# A minibinder against a DUF3299 protein

A loop tyrosine, just ahead of two phenylalanines flanked by cysteines, marks the binding site on the target, a DUF3299 domain-containing protein from Cytophagales. Every structure and binding effect here comes from computation, not laboratory measurement.

Target sequence: MIKYTKIFFFILSSLLTLSVWAVDEPLTISWKTLGDVNFNKKWNPSEGMFILEPEFGNSVKQLNGKMVKITGYMIPIDIETNYYVLSANPYAACFFCGGAGPESVLSIKFKKVTRRFDTDERLTISGKLVLNKDNLDELNYILTEAEVH

Starting minibinder, 89 residues: MSKVDVIFTEEELEEIKKMSEDEVIKFVVEKLKKEIGGEKKAYLVKLYRQTEDGELFPLSAPFLIGVDDDGNIQFSDDAAELIIDALKQ

Folding the sequences together gives this model.
Amino acid sequence: MIKYTKIFFFILSSLLTLSVWAVDEPLTISWKTLGDVNFNKKWNPSEGMFILEPEFGNSVKQLNGKMVKITGYMIPIDIETNYYVLSANPYAACFFCGGAGPESVLSIKFKKVTRRFDTDERLTISGKLVLNKDNLDELNYILTEAEVH
Amino acid sequence: MSKVDVIFTEEELEEIKKMSEDEVIKFVVEKLKKEIGGEKKAYLVKLYRQTEDGELFPLSAPFLIGVDDDGNIQFSDDAAELIIDALKQ
Repeated sequence: MIKYTKIFFFILSSLLTLSVWAVDEPLTISWKTLGDVNFNKKWNPSEGMFILEPEFGNSVKQLNGKMVKITGYMIPIDIETNYYVLSANPYAACFFCGGAGPESVLSIKFKKVTRRFDTDERLTISGKLVLNKDNLDELNYILTEAEVH
Repeated sequence: MSKVDVIFTEEELEEIKKMSEDEVIKFVVEKLKKEIGGEKKAYLVKLYRQTEDGELFPLSAPFLIGVDDDGNIQFSDDAAELIIDALKQ
């Protein structure tokens, strides 16, 4: 009786841990999702410049810090400093079509750069989405821990 | 490398204050063309003023521009507005 009770608890405990082993898939998002933002032009007296301050919408706020994936056009900016951009629009056709602005691009911080990228490669990139309001040296959308999916 | 720092002297900024918005954009486009040399790709641009003593102070957050196959410079309407405000402040 006691022997089988201990075995039963071990089996039940193992069953619970199996549910925790489910792999978290990156959430697929679109550029329409990232379009849920307003930009307010503000004078920043401490920096002595105008900024476009993002006011992120609720659908985007819920994604902050989440693993996501998004498809766009690759733009290598500075390979030496690991600075890449993913764009909603292809550079070759129409980079800022349709009133596209700061919401139409994101910076990519790869875990590891494994190859050279050509401008306008259409790629799906996964990574942790960071909503940036306060770092004036970065874009408003950043994928960290990023990799080609 | 596609990062570009565009530096404006105090004299240039005094002249820019007298310009219309269209003239400011034209001035910046011409200055950008000299800086980047017409290589057809995207650039991350930041604007600076230079004091008489040679110190650099940022005028803008970084913004993206594109250079198309014809050598024309493209940027968003939001970036254009920030450029005007940064340079006419």

Each mutant is made from, and compared with, the parent sequence, meaning the best design so far.

## Around target Y91 and L52

Q: Is the mutant with K to I at position 41 and L to T at position 82 predicted to outperform the parent sequence?

A: No, predicted performance is on par. In a binder loop, I41 keeps the backbone hydrogen bond to target Y91 and rests against target I77 and Y91. In the third helix, T82 gives up leucine's contact with target L52. Binder S2 and A42 also lose target I77 and F95, respectively, so gains and losses may cancel.

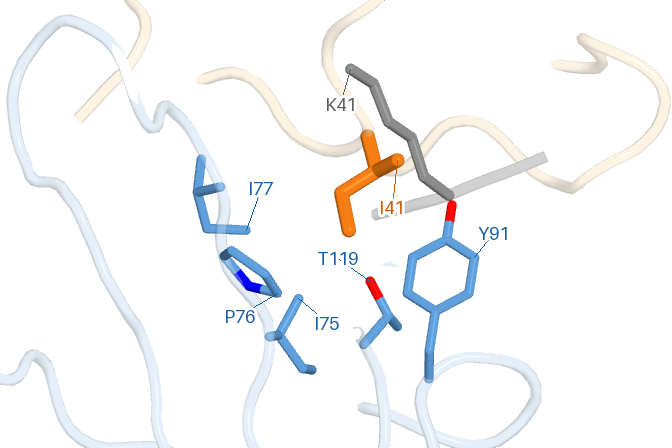
K to I at position 41, with the old side chain gray, the new one orange, and target residues including I77 and Y91 blue. Only one of the repeated predictions is pictured each time, with dashes for its possible hydrogen bonds; the text goes by what most predictions agree on, which may be fewer bonds.

Q: Do K to E at position 40 and G to S at position 66 impair predicted binding?

A: Yes, predicted binding is impaired. Binder K40 and G66 originally graze target Y91, with G66 also near target F95. The mutant cannot be placed reliably, so contacts cannot explain the loss.

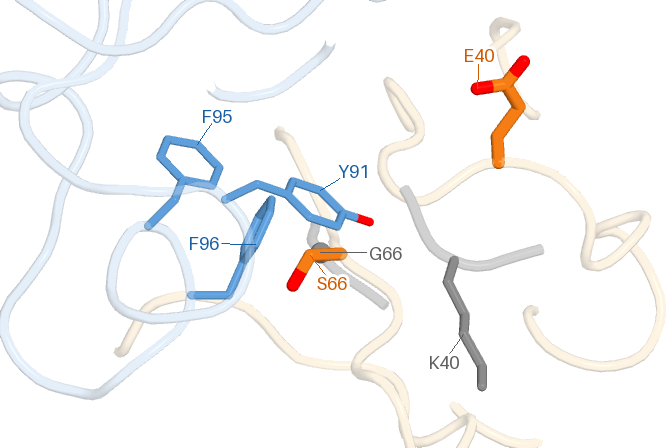
G to S at position 66 and K to E at position 40, with target Y91, F95 and F96.

Q: Before I order P to H at position 62 with L to W at position 82, does the pair hurt binding?

A: Yes, binding is expected to suffer. Binder P62 originally meets target D137, and L82 meets target L52, but the mutant's position on the target is uncertain. Either larger ring might crowd its site.

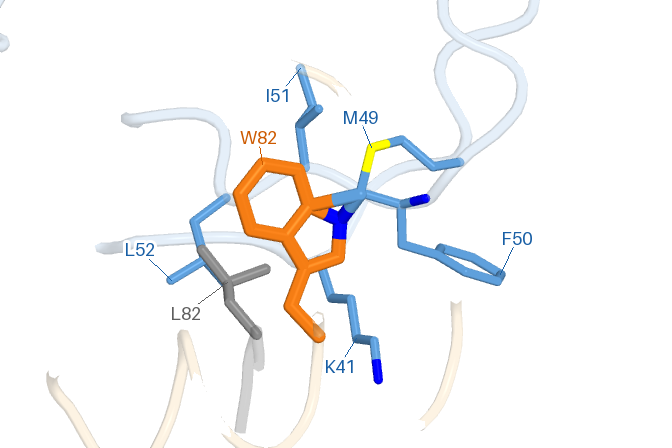
L to W at position 82, with target K41, F50 and L52.

## The binder's fourth strand and the loop before it

Q: Is it correct that A to Q at position 61 outperforms the parent sequence?

A: Yes, by a large predicted margin. Alanine only brushes target M49 and L136, whereas glutamine lies against target I51 and L136 and hydrogen bonds to the backbone of target L52. Its length and polar tip probably let it do both jobs. Q61 is carried forward.

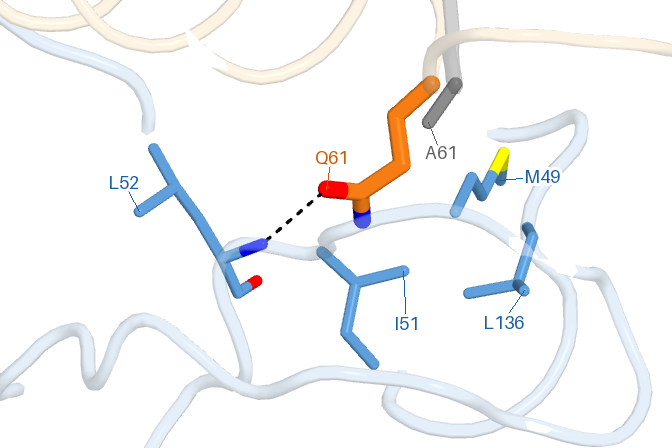
A to Q at position 61, with target M49, I51, L52 and L136.

Q: Does G to E at position 66 impair binding?

A: Yes, predicted binding is severely impaired. This strand glycine lightly touches target Y91 and F96. Glutamate presses against target Y91 and F95 and hydrogen bonds to the F95 backbone, but placing bulk and charge among aromatic rings probably costs more than those contacts return.

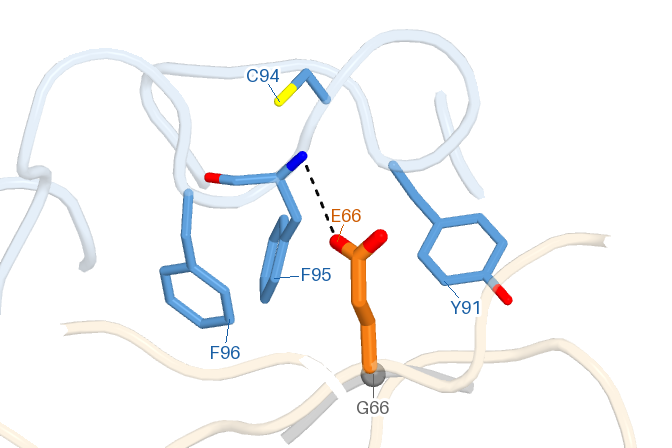
G to E at position 66, with target Y91, C94, F95 and F96.

Q: Before Q to M at position 61 goes on the order sheet, does it hurt binding?

A: Yes, modelled binding suffers. Methionine touches target L52 but loses the bond to its backbone, along with the contacts to target I51 and L136. Binder K3 also leaves target D78. Similar length without the amide appears insufficient.

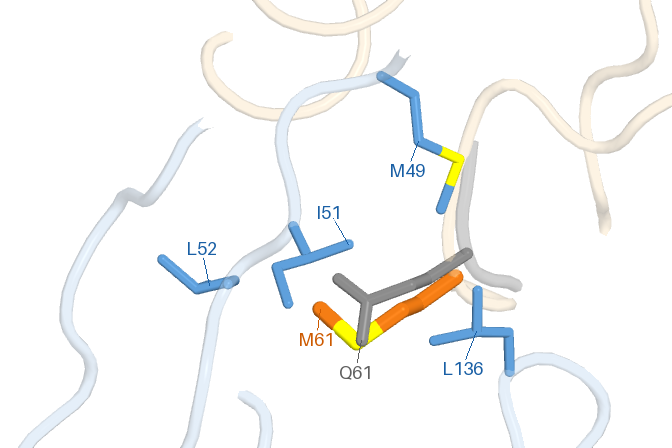
Q to M at position 61, with target I51, L52 and L136.

Q: Does the mutant with P to V at position 62 and S to A at position 76 outperform the parent sequence?

A: Yes, it is predicted to bind better. V62 keeps the contact with target D137, adds E138 and forms a backbone-to-backbone hydrogen bond with target L136, plausibly using the NH that proline lacks. A76 trades contact with target F96 for a light touch on A100, while binder K3 and Q89 lose target D78 and W43, respectively. This mutant alone cannot divide the credit, and both mutations are carried forward.

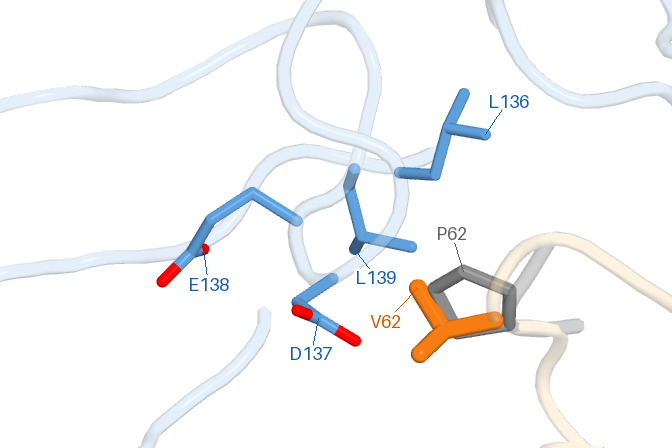
P to V at position 62, with target L136, D137, E138 and L139.

## The binder's third helix and second strand

Q: Does D to Y at position 78 impair binding?

A: No, it improves predicted binding. Aspartate only skims target L52, G101 and P102, while tyrosine settles against them, and binder D77 gains contact with target G98. A broad ring likely suits this largely nonpolar patch better than a short, charged side chain. Y78 joins the parent sequence.

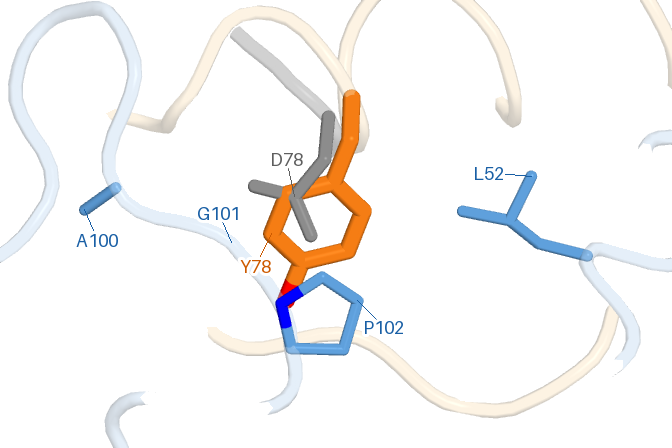
D to Y at position 78, with target L52, G101 and P102.

Q: Before I order Y to V at position 43, does it hurt binding?

A: No, the prediction is essentially neutral. Tyrosine has no lasting target contact, and valine scarcely reaches target I77. Binder S2 gains a backbone hydrogen bond to target D78 and contact with Y83, without evident benefit.

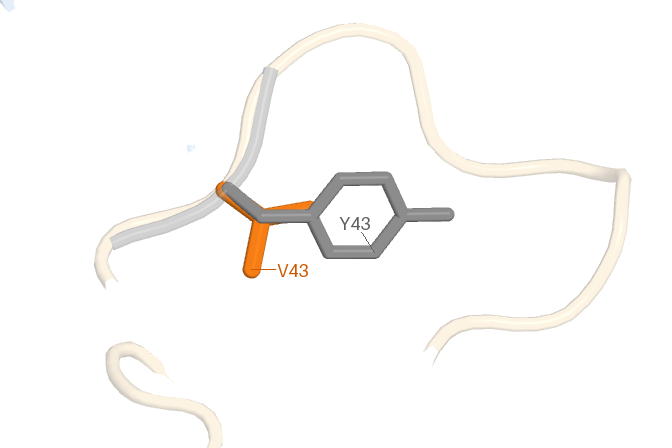
Y to V at position 43, with no target residue close enough to draw.

Q: Is it correct that L to I at position 82 outperforms the parent sequence?

A: No, computed performance is on par. Isoleucine sits more firmly on target L52, and binder Q74 and Q89 reach target F96 and F50, respectively. Binder L64 loses target F96, however, so the changes may balance.

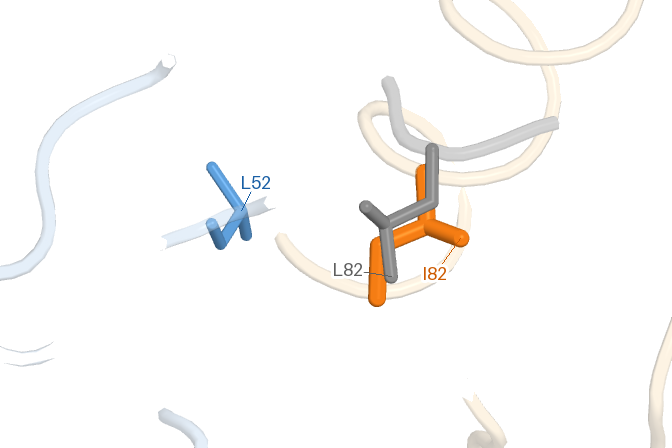
L to I at position 82, with target L52.

Q: Do L to Y at position 44 and V to F at position 62 impair binding?

A: Yes, predicted binding is impaired. Y44 keeps leucine's contact with target Y83 and adds a hydrogen bond. F62 retains target D137 but loses E138 and the backbone bond with L136, and binder Q61 also loses target L136. The bulky ring may displace this binder loop, though neither mutation is tested alone.

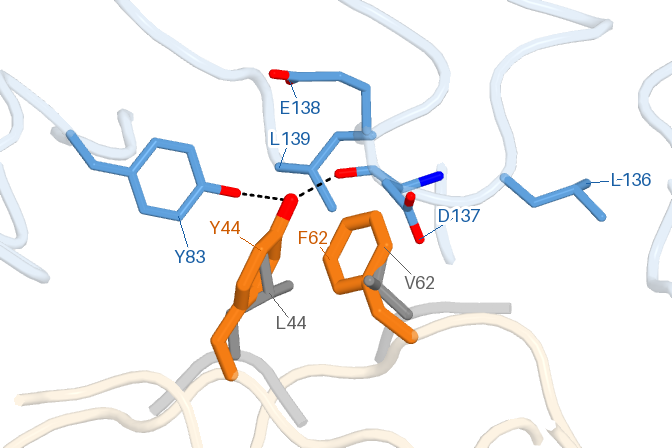
V to F at position 62 and L to Y at position 44, with target Y83, L136, D137 and E138.

## The binder's N-terminus and the Y91 side of the target

Q: Before I order M to S at position 1 with S to H at position 2, does the pair hurt binding?

A: No, it is predicted to help. Position 1 stays in faint contact with target D78, now also T81. Where serine grazes target I77 and D78, H2 leans on target Y83, perhaps a favorable meeting of rings. Binder K3 gains target D137, binder K41 meets target Y91, and binder K40 hydrogen bonds to the target I77 backbone, although binder L64 loses target F96. The benefit may be spread across these shifts. Both mutations are kept.

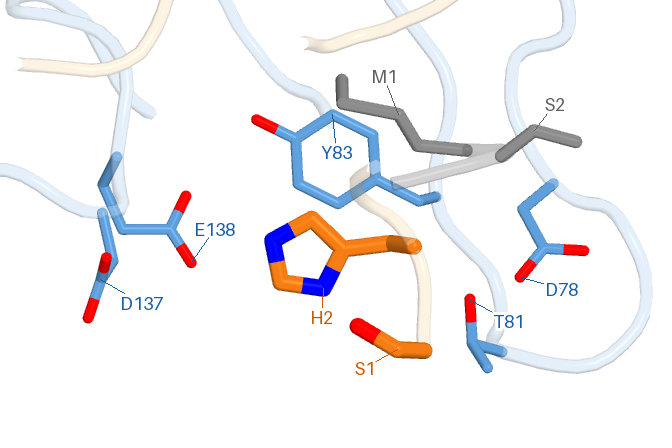
M to S at position 1 and S to H at position 2, with the old binder laid onto the new pose beside target D78, T81 and Y83.

Q: Does the mutant with K to I at position 3 and K to R at position 41 outperform the parent sequence?

A: No, they are predicted to perform alike. I3 touches target D137 as lysine does. R41 adds hydrogen bonding to target Y91 but loses T119, while binder H2 and L64 gain target D78 and F96, respectively. Both mutated positions seem tolerant.

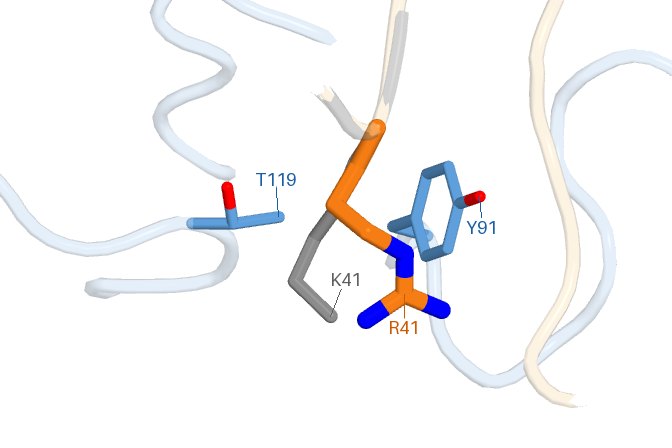
K to R at position 41, with target Y91 and T119.

## The binder's helices and adjoining loops

Q: Does L to I at position 82 impair binding in the current parent sequence?

A: No, predicted binding is left intact. Both isomers rest on target L52, which apparently accepts either shape. Binder H2 gains target D78 and binder L64 gains target L139, to little effect.

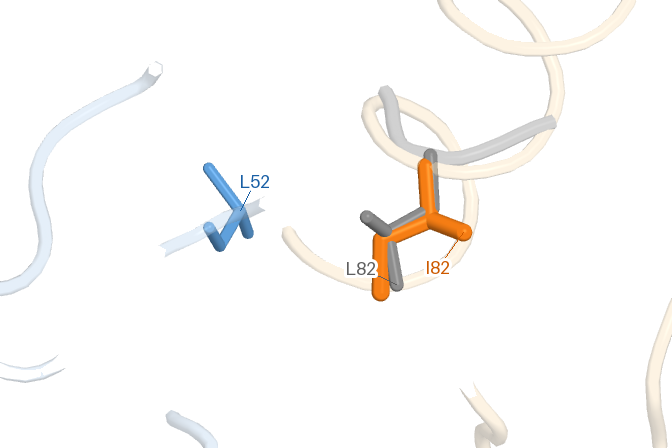
L to I at position 82, beside target L52.

Q: Before F to Y at position 27 goes on the order sheet, does it hurt binding?

A: No, it is modelled as essentially neutral. Neither ring in the binder's second helix keeps contact with the target, which likely explains why the added hydroxyl matters little.

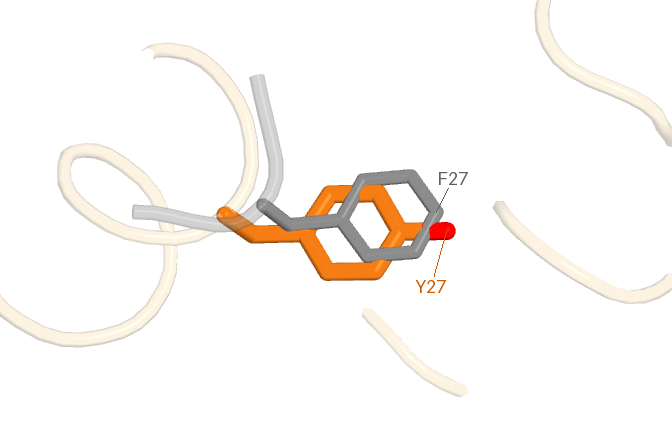
F to Y at position 27, with no target residue near enough to show.

Q: Is it correct that E to K at position 15 with I to V at position 36 outperforms the parent sequence?

A: No, expected performance is on par. Neither the first-helix position nor the loop position steadily engages the target before or after, so even a charge reversal seems to pass unnoticed.

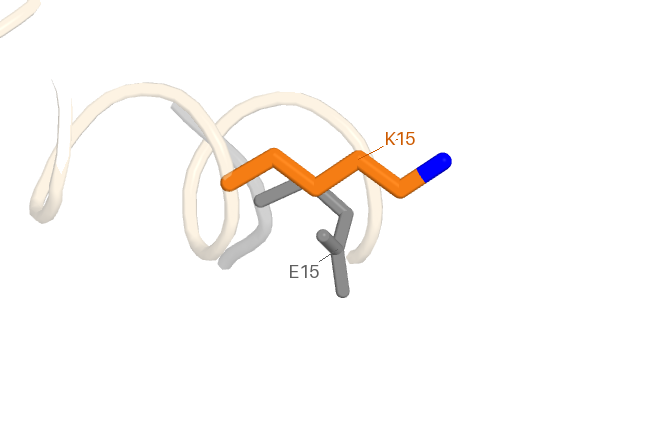
E to K at position 15, with no target residue within drawing range.

Q: Do S to M at position 1 and Y to A at position 78 impair binding?

A: Yes, computed binding is impaired. M1 sits closer against target D78, but A78 keeps only target P102, losing L52 and G101. Binder H2 moves from target Y83 to I77, K3 loses target D137, and K40 trades its bond to target I77 for contact with Y91. Losing the ring plausibly matters, given its earlier benefit, but the N-terminal change may contribute.

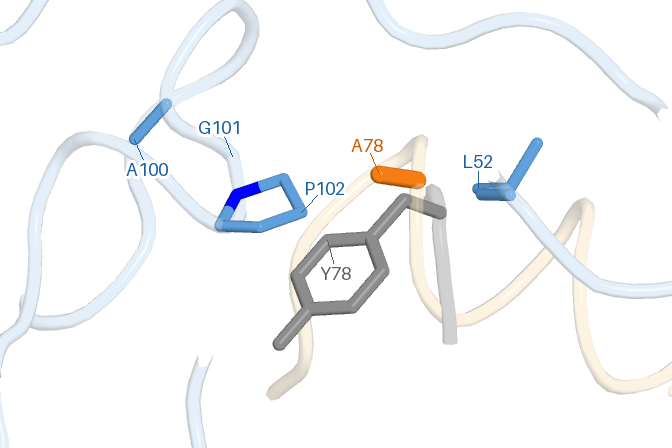
Y to A at position 78, with target L52, G101 and P102.

Q: Before I order A to S at position 76, does it hurt binding?

A: No, the predicted effect is essentially neutral. Serine keeps the backbone pairing with target F96 and adds a hydrogen bond to the target A100 backbone. Binder K3 now meets target D137 through a salt bridge, and binder K41 leaves target Y91 to take over the bond to target I77 from K40. This neutral reversal suggests that V62 supplies the earlier paired gain.

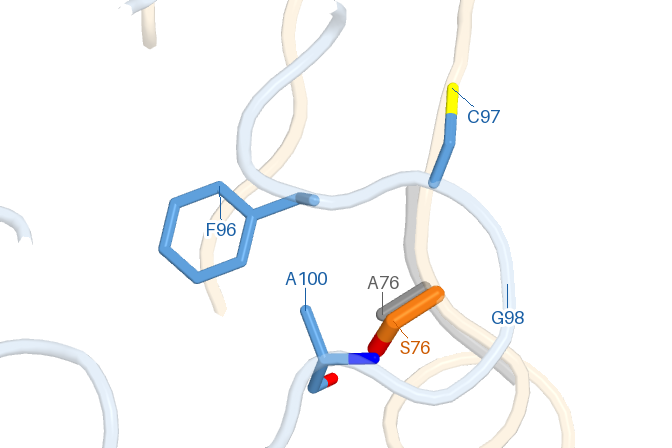
A to S at position 76, with target F96, C97, G98 and A100.

## The whole interface

The best design carries S1, H2, Q61, V62, A76 and Y78. It is predicted to bind far better than the starting design, with a confidently modelled interface.

Final sequence: SHKVDVIFTEEELEEIKKMSEDEVIKFVVEKLKKEIGGEKKAYLVKLYRQTEDGELFPLSQVFLIGVDDDGNIQFADYAAELIIDALKQ

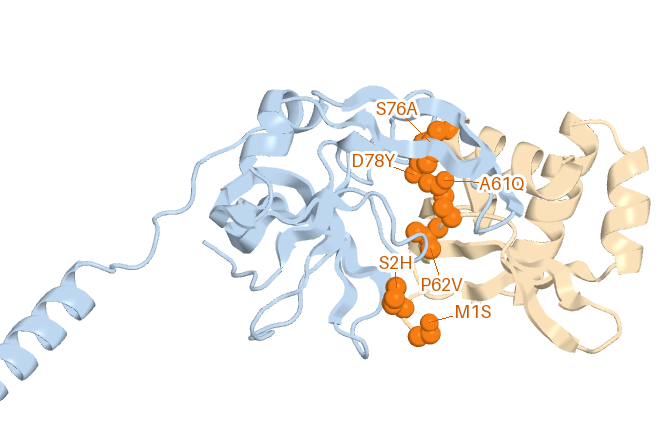
The final complex, with the target pale blue, the binder pale orange and side chains that differ from the start as orange spheres.

The predictions favor glutamine at binder position 61, reaching the backbone of target L52, and tyrosine at 78, covering target L52, G101 and P102. They also appear to favor a compact residue such as valine at 62, whose backbone can pair with target L136, and serine and histidine together at 1 and 2, with the ring against target Y83.

Around these, the favored design retains nonpolar side chains at 44 for target Y83, at 64 for target V85, F95 and V105, and at 82, where leucine or isoleucine serves target L52. Salt bridges join binder K46 to target D137 and binder D85 to target K41.

The predictions argue against methionine at 61 and for leaving glycine at 66, especially avoiding glutamate there. Less certainly, because the evidence comes from paired mutations, they disfavor aromatic rings at 62, tryptophan at 82 and alanine at 78.